Biochemist: The target is a protein adenylyltransferase: MTHTPRIPIPHTEIAAFCRKYDIRSLALFGSVLREDFTPESDIDILIEFEEGRTHGFFIIFTMEEELSKLFGGRKIDIRTPEELSRHFRDDVLDSCEVCYKAS

The starting design is a 79-residue minibinder: PSPEERALTEEALRGADRIIAEYDRLKAAGAVDVEETIAKLDKLQFEEAERAKRLGLDPSAMLAALRAVLRPFFRRMKQ

This is the structural model for those sequences.
Amino acid sequence: MTHTPRIPIPHTEIAAFCRKYDIRSLALFGSVLREDFTPESDIDILIEFEEGRTHGFFIIFTMEEELSKLFGGRKIDIRTPEELSRHFRDDVLDSCEVCYKAS
Amino acid sequence: PSPEERALTEEALRGADRIIAEYDRLKAAGAVDVEETIAKLDKLQFEEAERAKRLGLDPSAMLAALRAVLRPFFRRMKQ
């Protein structure tokens, strides 16, 4: 099973972060869910924003910096579903571990 | 690297330089509204994708290259 996070998940802090940035859902994907995750691995995070929102790189970099503090200083790589290649998008969506979803 | 890959790399570096220069200009002019500054820089990033299209380059590849160049710059700015 590839759906178990290899690190502790700070759910309360993540929820506050998601409310701050109008995030509809936040999920982990990639190596953080697999046995090949190492202390040097980036944490891959999939974010869906609330409807009608678009964001450029600089606000995304700001968000990565804030999330990094919540994950012990690890490097964070935020992606949105639209940024995933069509070849892998369904695989990522099927295997990700949702940490926050807005009501 | 192919001539197309070299041209893309060169344009991404020029685009990054334009965005960094605009940041420096805004900072020197006393711009203190972080959200407004971020919005202006993000707008320039999309203009670079349009420039790539006019030059016959892939806009998505240009944005990916810009992200790679601008992420280290952004991290250094915060130190």
């Amino acid at each position: 099973m590839t759906h178990t996070p290899r690190i502790p998940i700070p759910h309360t802090e993540i929820a506050a972060f998601c409310r701050k940035y109008d995030i509809r859902s936040l999920a982990l994907f990639g190596s953080v869910l697999r046995e090949d995750f190492t202390p040097e691995s980036d944490i891959d995070i999939l974010i869906e924003f609330e409807e009608g929102r678009t964001h450029g790189f600089f606000i995304i970099f700001t968000m990565e910096e804030e999330l990094s503090k919540l994950f012990g200083g690890r490097k964070i790589d935020i992606r949105t579903p639209e940024e995933l290649s069509r070849h892998f998008r369904d695989d990522v969506l099927d295997s990700c571990e949702v940490c926050y979803k807005a009501s | 690297p192919s001539p197309e890959e070299r041209a893309l790399t060169e344009e991404a570096l020029r685009g990054a330089d334009r965005i960094i220069a605009e940041y420096d200009r805004l900072k020197a002019a006393g711009a203190v509204d972080v959200e407004e500054t971020i919005a202006k820089l993000d707008k320039l990033q999309f203009e670079e994708a349009e420039r790539a299209k006019r030059l016959g380059l892939d806009p998505s590849a240009m944005l990916a290259a810009l992200r790679a160049v601008l992420r280290p710059f952004f991290r250094r700015m915060k130190q």

How does it sit?

Structural biologist: Its second and third helices surround the target's F57, F58 and F61. Binder D42 and Q45 hydrogen-bond to the target backbone, while R67, R71 and K78 pair with acidic target residues. Every structure and binding effect here is computed, not measured.

Biochemist: Binder A68, in helix 3, has no lasting target contact. How is the A68P variant predicted to bind compared with the start?

Structural biologist: More tightly, so it becomes the running best. Proline makes no lasting contact either, so the contacts don't explain the gain.

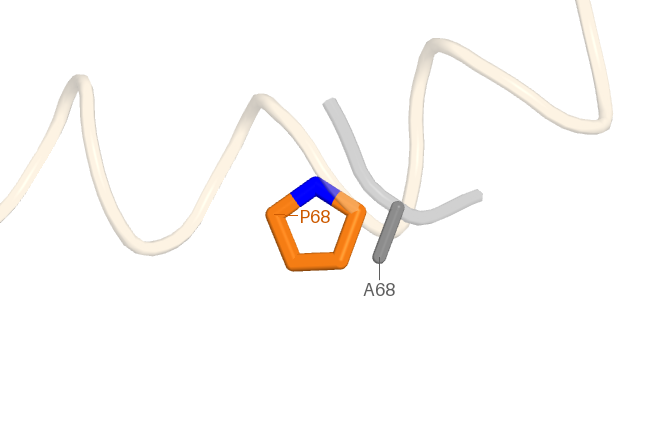
A68P, with the old side chain gray and the new orange; target residues, blue elsewhere, are too distant to appear. Here and below, any dashes link polar atoms that lie close in one sampled model; the text counts only contacts that most of the models share.

Biochemist: F74, in helix 3, rests against target F58, F61, T62 and E65. How does F74Y change predicted binding?

Structural biologist: It boosts binding and is kept. Tyrosine meets target F57, F58 and F61. Elsewhere, binder E5 and D58 engage target R86 and binder K53 pairs with target E82, while binder I19 and L41 leave target F58. The benefit may come from this wider resettling.

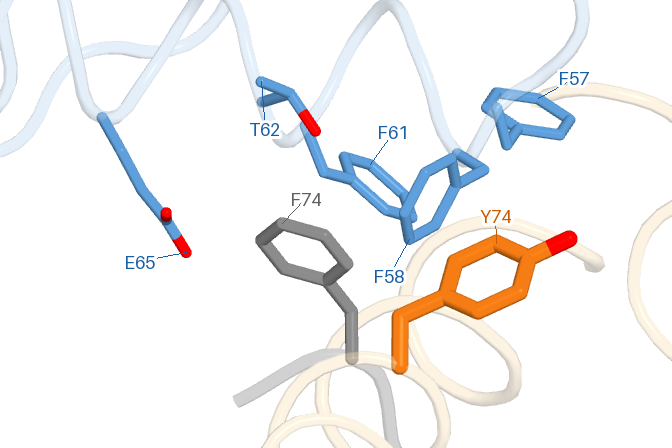
F74Y beside target F57, F58, F61, T62 and E65.

Biochemist: F46, in helix 2, touches target T54. Would F46T strengthen the modelled grip?

Structural biologist: No, it stays roughly where it was, and F46 remains. Threonine only grazes target H55, suggesting the ring is dispensable here.

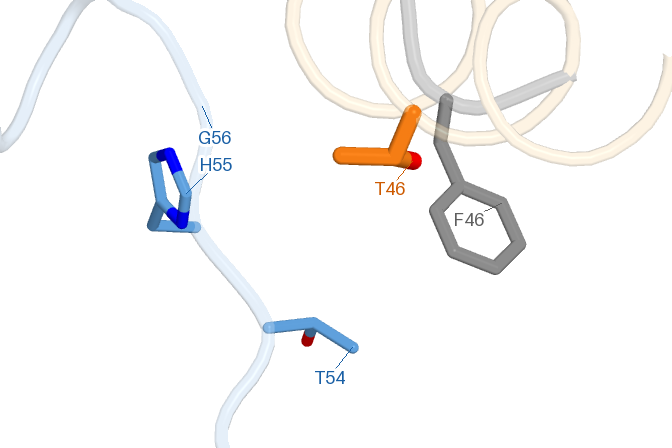
F46T with target T54, H55 and G56.

Biochemist: S60, in helix 3, lies against target E83 and L84. True or false: S60K would outperform the running best.

Structural biologist: False, it is predicted to underperform. Lysine just brushes target E82, and the binder's links to target E82 and R86 disappear. A long side chain may fit poorly here despite the nearby acids.

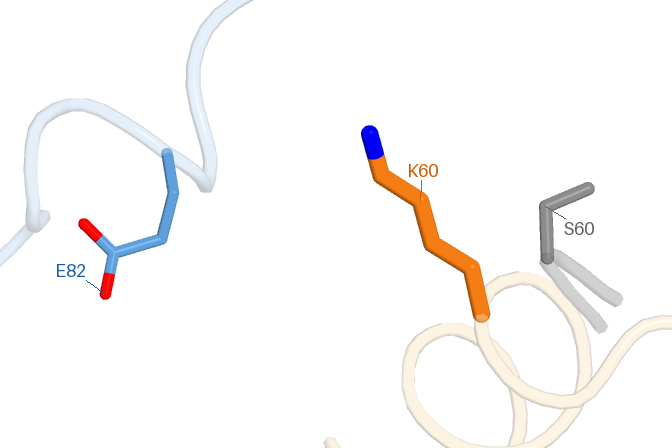
S60K near target E82, with the old binder overlaid on the new pose.

Biochemist: L63, in helix 3, contacts target F57, E82 and E83. How does L63A compare with the running best?

Structural biologist: It is expected to bind more weakly. Alanine scarcely reaches target F57 and E83, probably leaving a gap that leucine's nonpolar bulk fills.

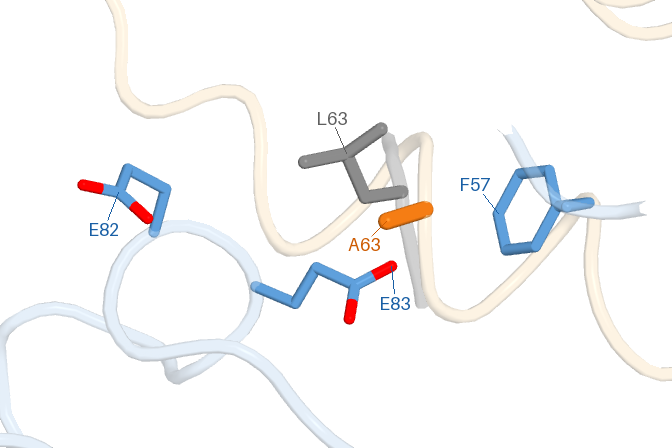
L63A with target F57, E82 and E83.

Biochemist: L41, in helix 2, now has no stable target contact. What does L41G do to binding?

Structural biologist: It improves predicted binding and joins A68P+F74Y in the running best. Glycine hardly touches target F58, but neighbouring binder D42 gains hydrogen bonds to the backbone of target F57 and F58. Removing bulk may let D42 settle better, outweighing glycine's usual cost in a helix.

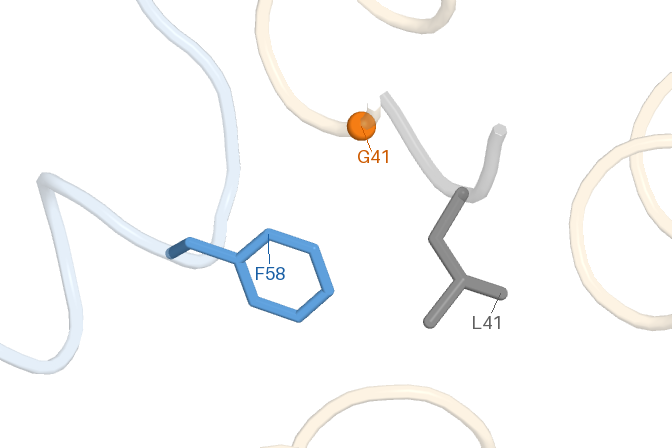
L41G beside target F58.

Biochemist: Q45, in helix 2, lies on target G56 and F57 and hydrogen-bonds to the F57 backbone. Would Q45V tighten the grip?

Structural biologist: No, computed binding is about the same, so Q45 stays. Valine keeps the packing without the hydrogen bond, which suggests that bond is optional.

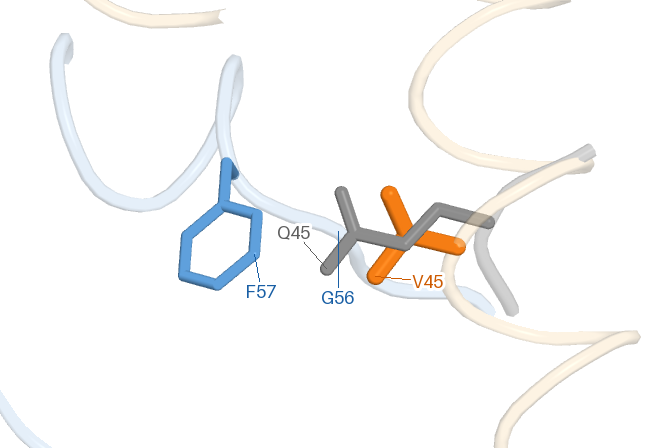
Q45V with target G56 and F57.

Biochemist: Binder F46 now lies along the target's R53, T54 and H55 loop. True or false: F46E would beat the running best.

Structural biologist: False, it falls behind in the prediction. Glutamate keeps T54 and H55 but loses R53 rather than pairing with it, and binder K53 parts from target E82. Charge may be unwelcome against this loop.

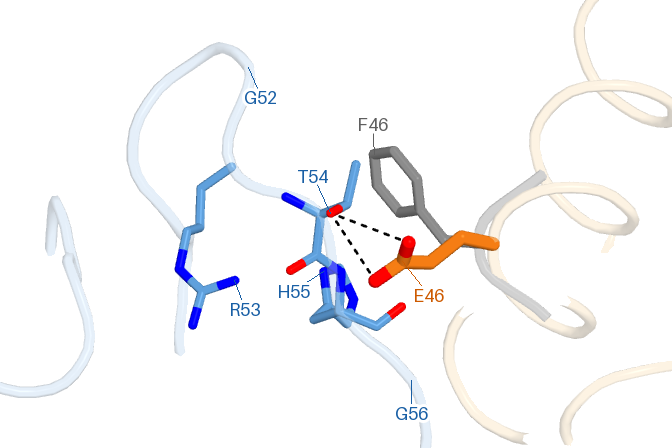
F46E along target G52 to G56.

Biochemist: K53, in helix 2, forms that salt bridge with target E82. How does K53G bind by comparison?

Structural biologist: More weakly, as modelled. Glycine makes no steady contact, and binder D42 loses its bonds to target F57 and F58. Both the missing charge and a more flexible helix could contribute.

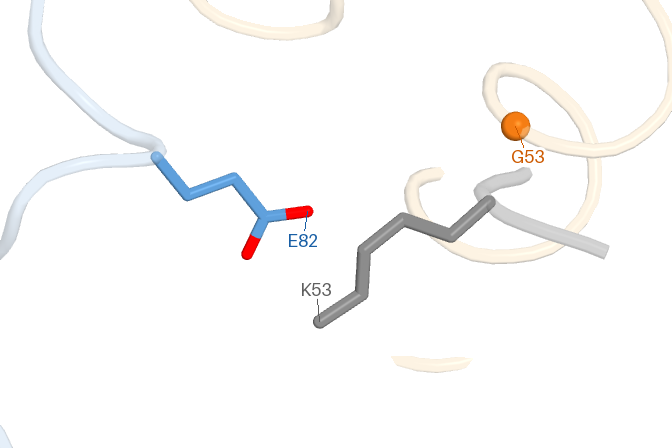
K53G near target E82.

Biochemist: Back to binder F46, against target R53, T54 and H55. How does F46R change binding?

Structural biologist: It erodes predicted binding. Arginine only skims target T54, and binder D42 again loses its bonds to target F57 and F58. Since threonine is tolerated in an earlier design and neither charge is here, this position seems to prefer neutral residues.

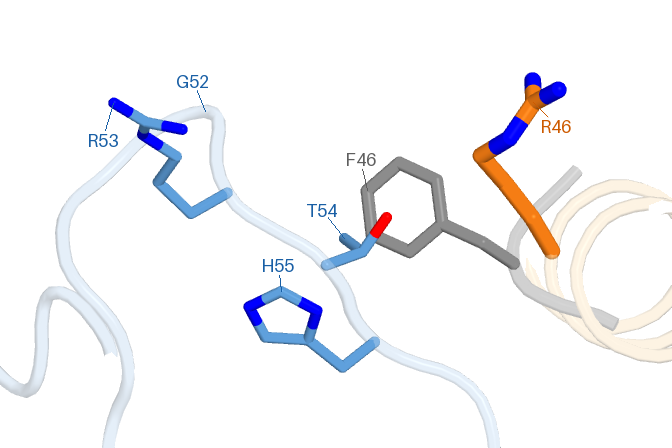
F46R with target G52, R53, T54 and H55.

Biochemist: Binder Q45 still holds target G56 and F57. Would Q45R strengthen the grip?

Structural biologist: No, the predicted grip is far weaker. Arginine keeps the packing, hydrogen-bonds to target T80 and forms salt bridges with E82 and E83, but binder D42 loses its bonds to target F58 and I59. Accommodating arginine probably disturbs interactions worth more than those it adds.

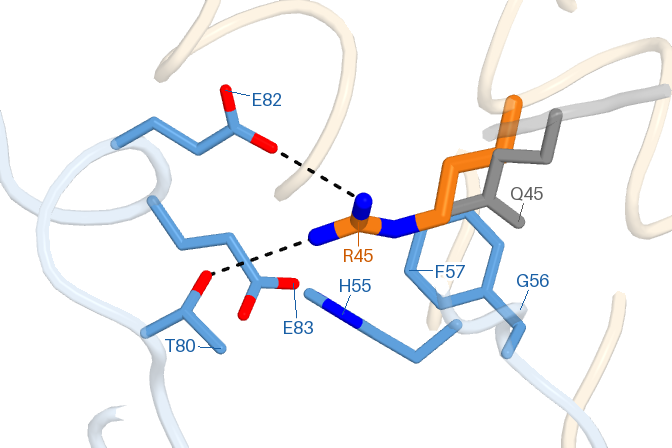
Q45R among target H55, G56, F57, T80, E82 and E83.

Biochemist: Take that same glutamine, bonded to the target's F57 backbone. True or false: Q45E would outperform the running best.

Structural biologist: False, the two are predicted to tie. Glutamate retains the packing and the modelled backbone bond, perhaps because its shape is so similar.

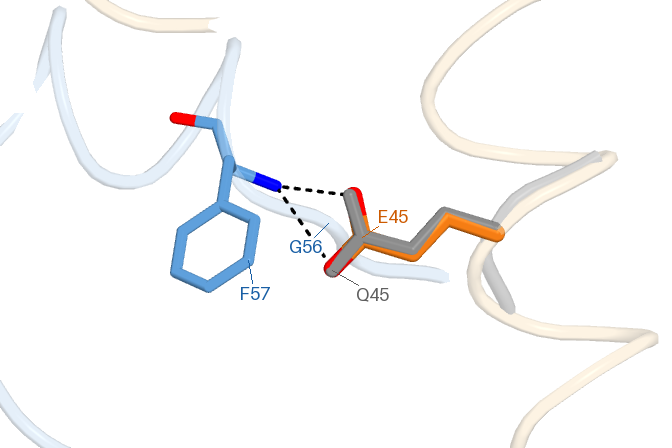
Q45E with target G56 and F57.

Biochemist: Binder Y74 now touches target F58, F61 and E65 and hydrogen-bonds to T62 and E65. How does Y74R compare?

Structural biologist: Its computed binding is weaker. Arginine still reaches target F58, F61 and T62 and makes a salt bridge with E65, but binder D42 loses its bonds to target F57 and F58. An aromatic ring likely seats the binder better on this patch.

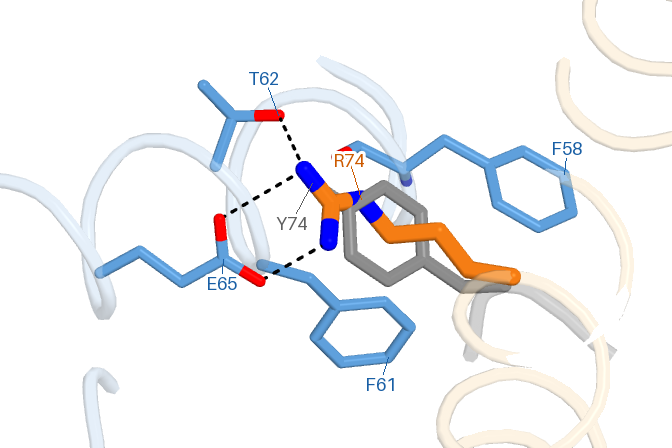
Y74R beside target F58, F61, T62 and E65.

Biochemist: R67, in helix 3, lies against target F57, F61 and R79, pairs with E64, D77 and E83, and bonds to the I78 backbone. What does R67K do?

Structural biologist: It leaves predicted binding about as is, and R67 stays. Lysine gives up the E64 bridge and R79 packing but keeps the rest, so either long, positive side chain seems adequate.

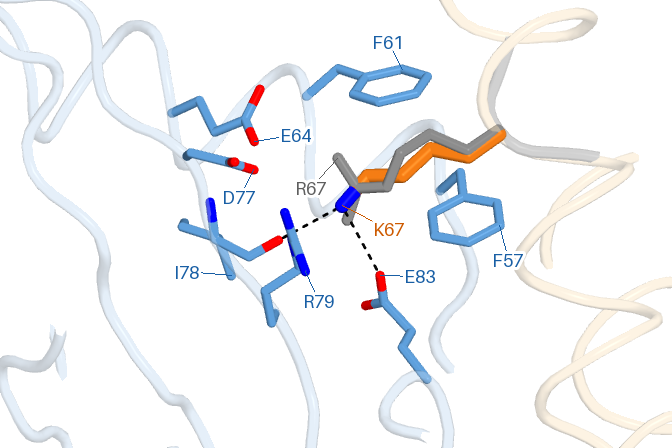
R67K among target F57, F61, E64, D77, I78, R79 and E83.

Biochemist: T37, in helix 2, only brushes target F58. Would T37Q strengthen binding?

Structural biologist: No, the prediction hardly moves. Glutamine also just brushes F58, so this position looks peripheral.

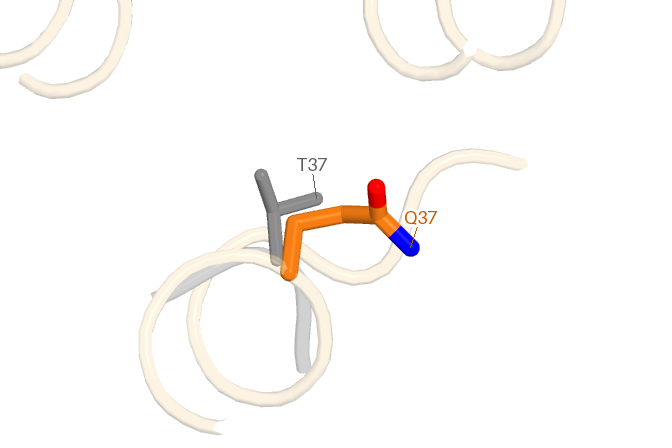
T37Q, with no target residue near enough to draw.

Biochemist: D42, in helix 2, contacts target H55, G56 and F58 and bonds to the backbone of F57, F58 and I59. True or false: D42T would beat the running best.

Structural biologist: False, it is expected to do worse. Threonine only grazes target G56 and F58, and those bonds vanish. Aspartate probably caps the start of the target helix, where exposed backbone NH groups suit a carboxylate.

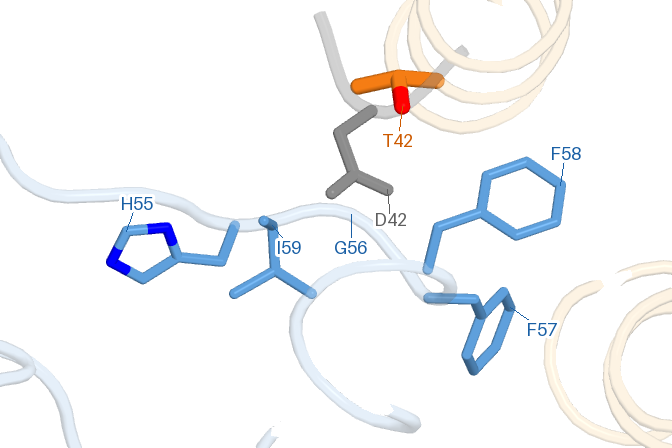
D42T beside target H55 to I59.

Biochemist: D58, in a binder loop, forms salt bridges with target R86 and R89. How does D58F bind compared with the running best?

Structural biologist: About equally, by prediction, so D58 stays. Phenylalanine finds no lasting contact. The bridges may add little, as is common for charges exposed to water.

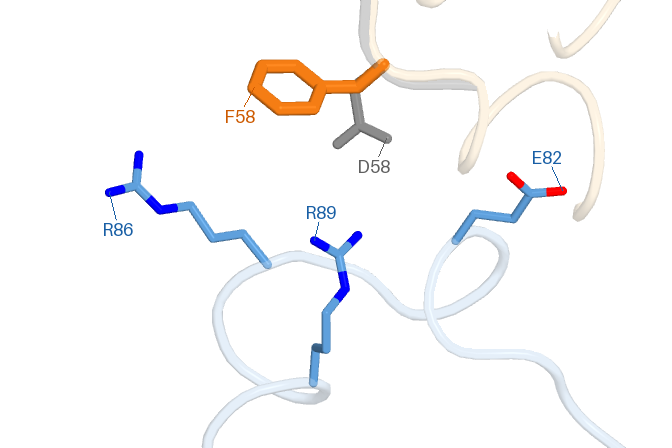
D58F with target E82, R86 and R89.

Biochemist: Which design is best overall?

Structural biologist: A68P+F74Y+L41G, which has a confidently modelled interface and is predicted to bind far better than the start: PSPEERALTEEALRGADRIIAEYDRLKAAGAVDVEETIAKGDKLQFEEAERAKRLGLDPSAMLAALRPVLRPFYRRMKQ

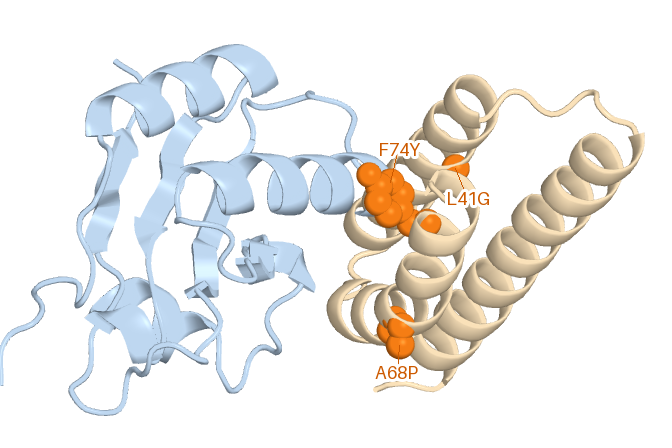
The final complex, target pale blue and binder pale orange, with A68P+F74Y+L41G as orange spheres.

Biochemist: What does this target want from a binder?

Structural biologist: The predictions favor aspartate at binder position 42, facing the backbone of target F57 to I59, and nonpolar or aromatic cover for target F57, F58 and F61, notably from binder L63 and Y74. They favor lysine at 53 opposite target E82, and accept arginine or lysine at 67 near target D77 and E83. Binder G41 and P68 appear to help indirectly.

They disfavor charge at binder position 46, lysine at 60, shrinking 63, and arginine at 45 or 74. Above all, they argue against adding salt bridges at the expense of D42's hold on the target backbone.